Nanobody design against a dioxygenase beta subunit

The target was the aromatic-ring-hydroxylating dioxygenase beta subunit from Frankiaceae: MTAGEVGLADQFAIHMTLARYCHRCDDADFEGLVALFTADAVFTYGNRSAHGSAELLAFFRDTQSRPEQRGKHLTVNEVYEPDGDRGDRVLAASDFVFLRFASGRLVPAIAGRYHDQFVRVDGEWRIARREVLTLEAFG

The starting nanobody, numbered sequentially along its chain, was: EVQLVESGGGVVQPGGSLRLSCVASRIDLGYRWMAWYRQTPGNQRDWLATIYRDGDASYADSVKGRFTVSRDNAKNTVYLQMNSLRPEDTALYYCRDFLQSYWGQGTLVTVSS

The structures and binding effects described here may be plausible, but all were predicted and none measured.

Round 1. The CDR2 replacements Y52D and D54G together lowered predicted affinity sharply. In the starting design, Y52 hydrogen-bonded to target D83 and Q117 and lay against Q117 and R129, while D54 formed a salt bridge with R129. The variant could not be placed reliably on the target. Losing both an aromatic ring and a charge pair was a likely cause, and the starting design remained the parent sequence.

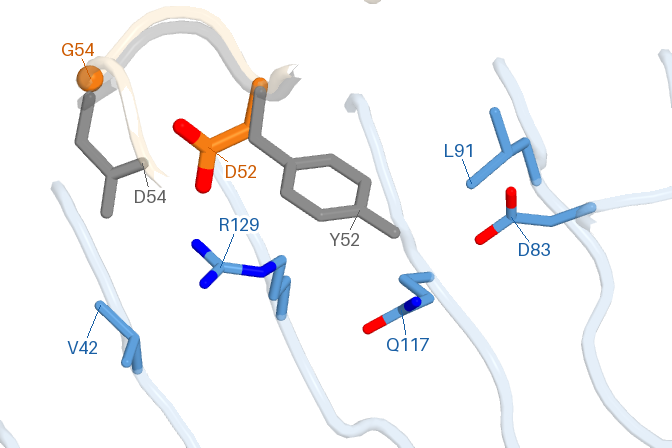
Y52D and D54G laid onto the earlier pose near target D83, Q117 and R129, with old side chains gray, new ones orange and target residues blue. In every panel, a dashed line is a polar contact in that particular model; only those that persist from model to model count as bonds in the text.

Round 2. R96Y, in CDR3, was expected to help and entered the parent sequence. Arginine had formed a salt bridge with target E81. Tyrosine hydrogen-bonded to E81 and the backbone of target A3, and packed against both residues. Binder Y37 also reached A3, although binder F98 lost target A92, A93 and H115. A ring with a polar tip apparently served better than a charge, linking a target strand to the N-terminal segment.

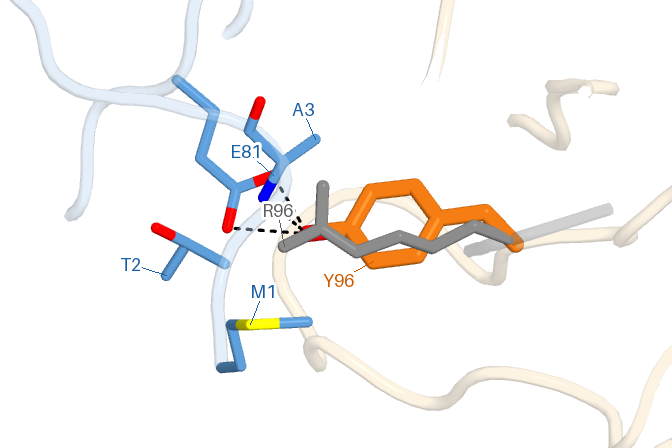
R96Y beside target M1, T2, A3 and E81.

Round 3. Predicted affinity was essentially unchanged by Y31F in CDR1. Both rings only grazed target H115 and L133, so the hydroxyl probably had little to contribute. The parent sequence kept Y31.

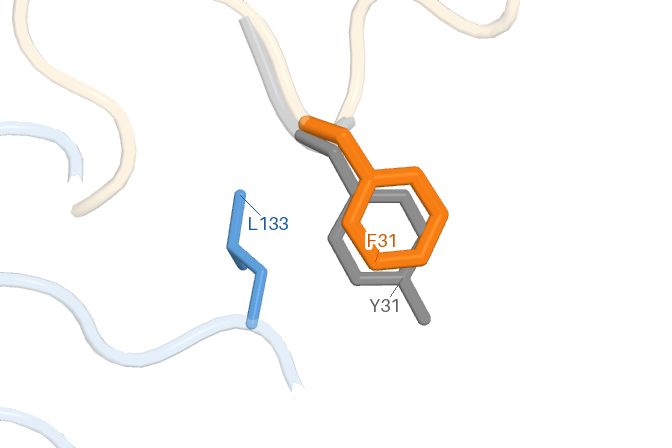
Y31F near target L133.

Round 4. With R53P and S58N, both in CDR2, predicted affinity rose, and the pair was carried forward. R53 had rested against target E131, which proline scarcely reached, and binder W33 also lost its packing there. S58 had only brushed target D83 and R89, whereas the longer asparagine settled against R89. That contact could explain the gain, but this round alone did not separate the two replacements.

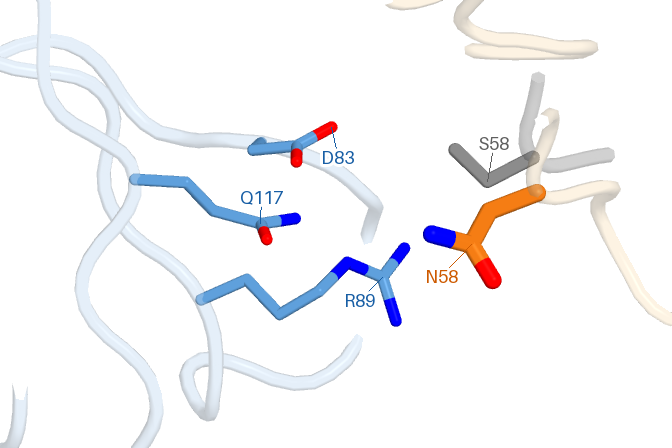
S58N near target D83, R89 and Q117.

Round 5. The reversal P53R made little predicted difference, so proline stayed. Arginine regained packing and a salt bridge with target E131, and binder L99 picked up contacts with target E81. Salt bridges near solvent often barely repay the cost of shedding water, which may have applied here. Since either residue served at position 53, S58N was the likelier source of the previous gain.

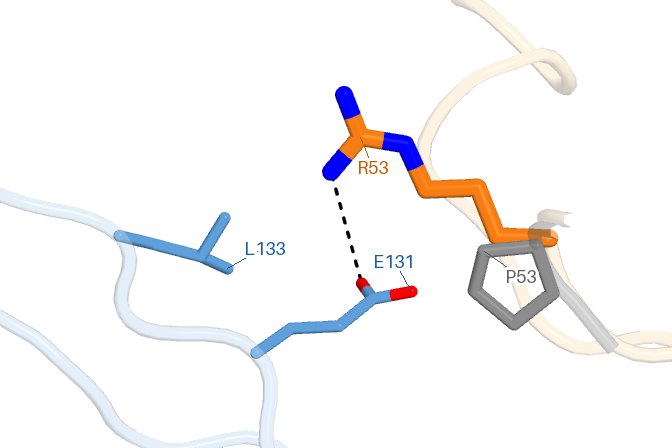
P53R near target E131 and L133.

Round 6. T50N and D56G, in CDR2, were together expected to hurt and were dropped. Asparagine kept threonine's hydrogen bond to target D83, but glycine gave up the salt bridge from D56 to target R129. Farther away, binder Y37 lost its packing on target A3, and binder Y96 its hydrogen bond to that residue. The cost could not be assigned to either replacement from this pair alone.

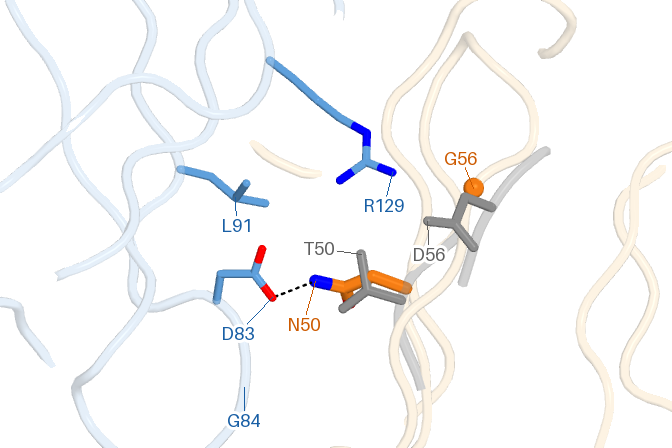
T50N and D56G near target D83, L91 and R129.

Round 7. Predicted affinity rose with L99F in CDR3, which joined the parent sequence. Leucine and phenylalanine touched the same target residues, L91, A92, A93 and H115, and neighbouring binder F98 gained packing on target E81. Small alanines flanked by leucine and histidine make a largely nonpolar strand surface, which the broader, flatter ring probably covered more fully.

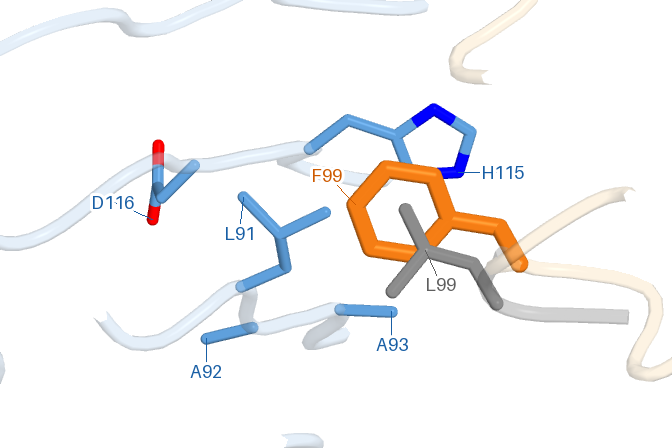
L99F against target L91, A92, A93 and H115.

Round 8. Combining W33R in CDR1 with Y96M in CDR3 was expected to hurt badly. W33 had spanned target L91, H115, D116, Q117 and R129 and hydrogen-bonded to E131, while Y96 had held target A3 and E81. No dependable binding pose emerged for the variant. Two flexible chains presumably could not stand in for two rings with hydrogen-bonding groups, though their separate costs were unknown. Neither was kept.

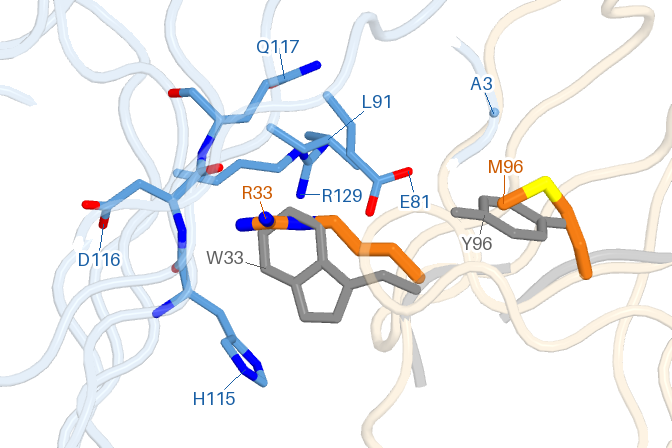
W33R and Y96M laid onto the earlier pose near target A3, E81, L91, H115, Q117 and R129.

Round 9. Y52A alone caused a steep fall in predicted affinity and was discarded. Tyrosine had packed against target D83, Q117 and R129 and hydrogen-bonded to the first two, but alanine made no lasting contact. Binder W33 also lost target H115 and D116, and new packing on E131 and R129 did not compensate. Y52 thus appeared both to grip the target and to help position W33.

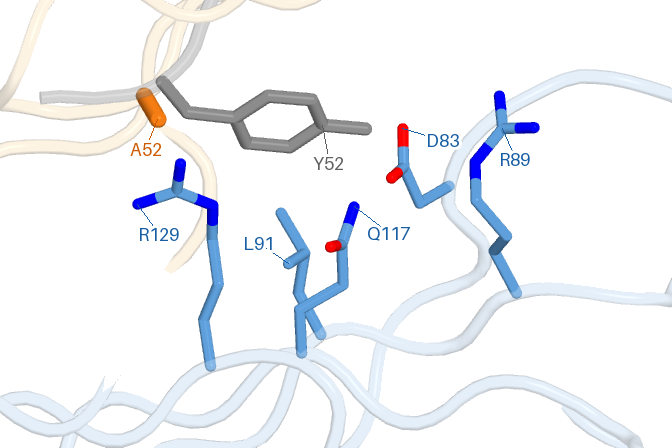
Y52A near target D83, Q117 and R129.

Round 10. Predicted affinity fell with Y52F and Y96F, so the parent sequence retained both tyrosines. F52 still lay against target Q117 and R129 but lost both hydrogen bonds and the contact with D83. F96 lost target A3 and hardly met E81. Because only two hydroxyls had been removed, at least one seemed to matter, consistent with each having an acidic partner on the target.

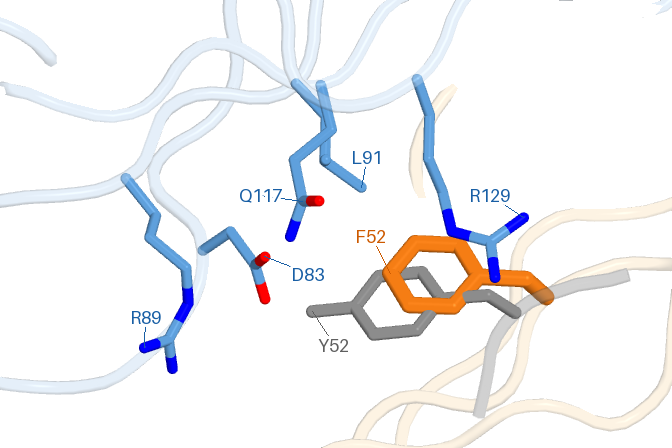
Y52F near target D83, Q117 and R129.

Round 11. Y52V was expected to hurt severely and was not adopted. Valine kept packing on target R129 but lost tyrosine's contacts with D83 and Q117. A short, branched hydrophobic side chain apparently lacked both the reach and the polar tip that this site favored.

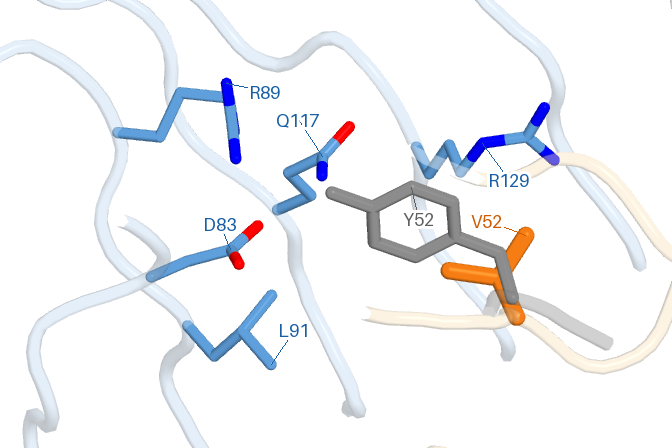
Y52V near target D83, Q117 and R129.

Round 12. W33T with Y52S sent predicted affinity far down, and both were set aside. Of tryptophan's many target partners, threonine retained only L91. Serine lost tyrosine's hydrogen bonds and merely skimmed target R129. Both new residues carried hydroxyls, but probably on side chains too short to be useful. Since shrinking Y52 was already costly alone, the share due to W33T remained uncertain.

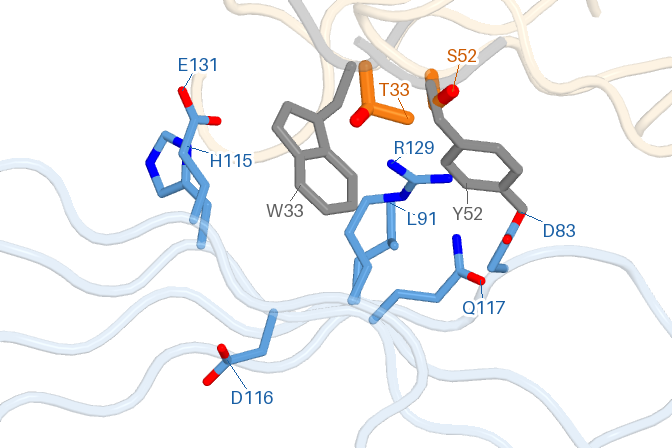
W33T and Y52S near target D83, L91, H115, Q117, R129 and E131.

Round 13. S101Y, in CDR3, left predicted affinity about level, and serine stayed. It had been only marginally in contact with target M1, T2 and E81, whereas tyrosine packed against T2, V79 and E81. The contacts did not explain why this added surface brought no benefit.

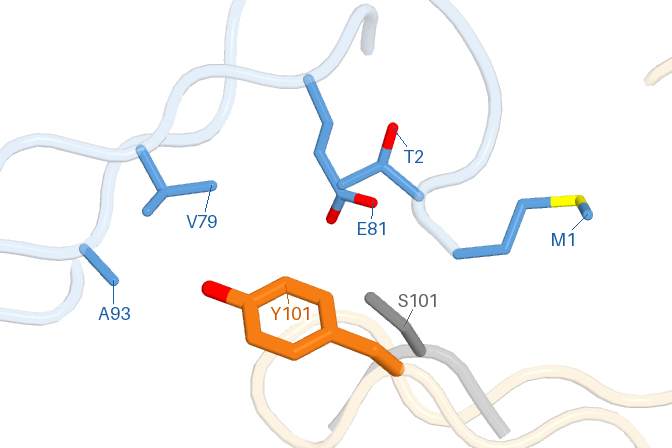
S101Y near target T2, V79 and E81.

Round 14. A large fall in predicted affinity followed F99N, and the parent sequence was unchanged. Asparagine touched and hydrogen-bonded to target H115 but gave up phenylalanine's coverage of L91, A92 and A93. The order at this position, phenylalanine above leucine and far above asparagine, suggested that burying nonpolar surface was worth more than one hydrogen bond.

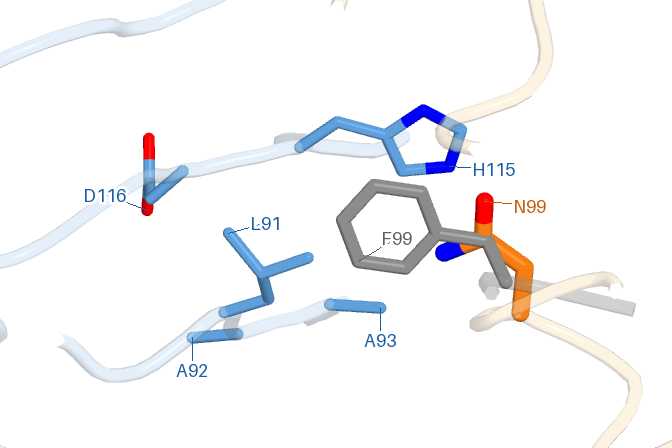
F99N near target L91, A92, A93 and H115.

Round 15. T50Y was expected to hurt greatly, so threonine remained. It had packed against and hydrogen-bonded to target D83, while tyrosine met target L91 instead. Three other binder residues lost packing on the target: Y37 on A3, Y52 on Q117 and F99 on L91. The ring was probably too bulky for this position and disturbed its neighbours' fit.

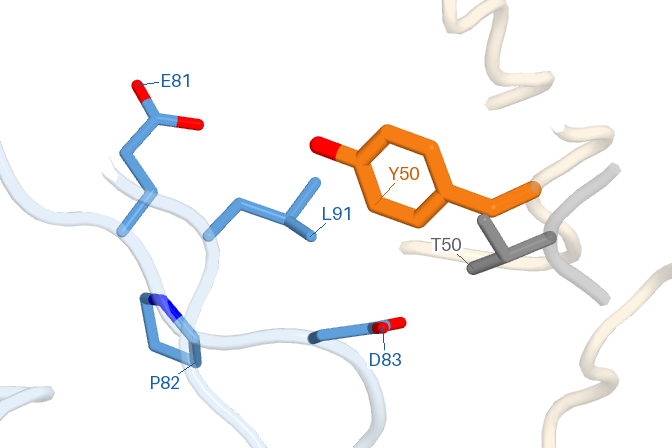
T50Y near target D83 and L91.

Round 16. Predicted affinity fell steeply with F98D in CDR3, which was not retained. Phenylalanine had lain against target E81 and L91. Aspartate still touched L91 but brought a negative charge close to E81, and binder Y96 lost its packing on that glutamate. Charge repulsion and the loss of nonpolar surface probably both contributed.

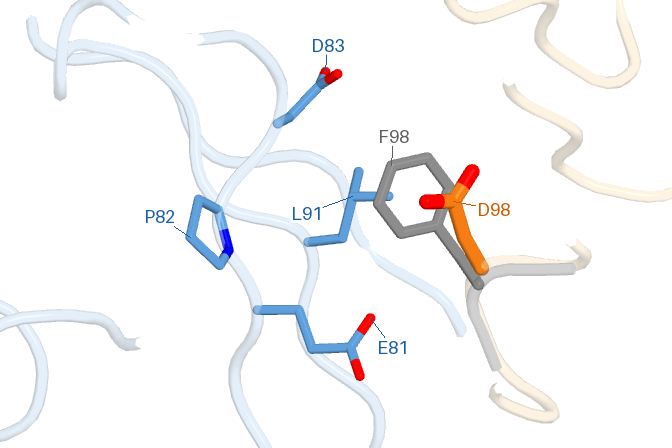
F98D near target E81 and L91.

Round 17. D56G alone was expected neither to help nor to hurt, and D56 was kept. Its salt bridge to target R129 disappeared, while binder D54 gained packing on target V42. D54 also paired with R129, which may have made the second bridge dispensable. This pointed to T50N, or the combination, as the problem in round 6, although the parent sequence had since acquired F99.

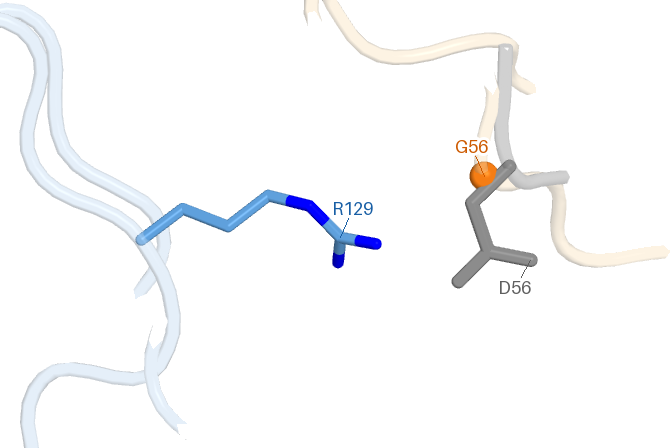
D56G near target R129.

Round 18. Y52G and D54N together were expected to hurt heavily, and neither was carried forward. Glycine held none of tyrosine's target contacts, and asparagine touched target R129 without aspartate's salt bridge. As with Y52A, binder W33 lost target H115 and D116, and new contacts from binder Y31 and P53 did not make up the difference. Removing Y52 was probably enough to explain the fall, leaving the effect of D54N unresolved.

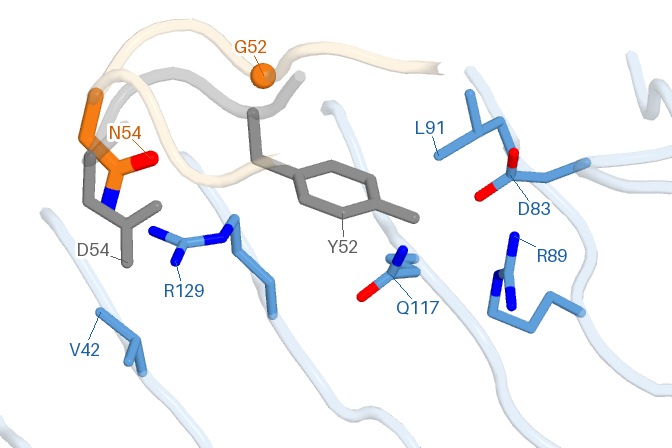
Y52G and D54N near target D83, Q117 and R129.

The best design carried R53P, S58N, R96Y and L99F. Its interface was modelled with confidence, and its predicted affinity was far above that of the start: EVQLVESGGGVVQPGGSLRLSCVASRIDLGYRWMAWYRQTPGNQRDWLATIYPDGDANYADSVKGRFTVSRDNAKNTVYLQMNSLRPEDTALYYCYDFFQSYWGQGTLVTVSS

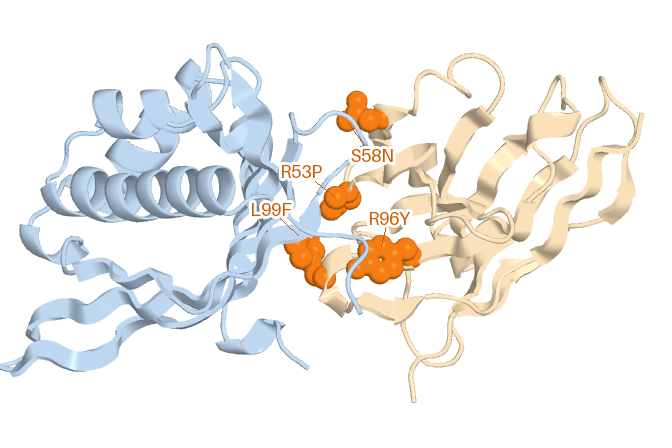
The whole final complex, with the target pale blue, the binder pale orange and side chains that differ from the start as orange spheres.

Overall, the predictions favored a group of aromatic binder residues, each matched to its patch of the target. Tyrosine suited positions 52 and 96, where a ring could pack while hydrogen-bonding to target D83 and Q117, or to E81 and A3. Phenylalanine suited position 99, over target L91, A92, A93 and H115, and position 98, beside E81 and L91. W33 made the broadest contact, although it was never replaced alone.

Around these rings, the predictions favored compact threonine at binder position 50, next to target D83, and probably asparagine at 58, against target R89. Binder D54, D56 and D61 paired with target arginines, but the bridge from D56 was dispensable, as was that from R53 to target E131. Replacements at binder positions 31 and 101 made little difference. The changes to avoid were a small side chain at 52, a bulky ring at 50, a small polar residue at 99, a negative charge at 98 and removal of both hydroxyls at 52 and 96.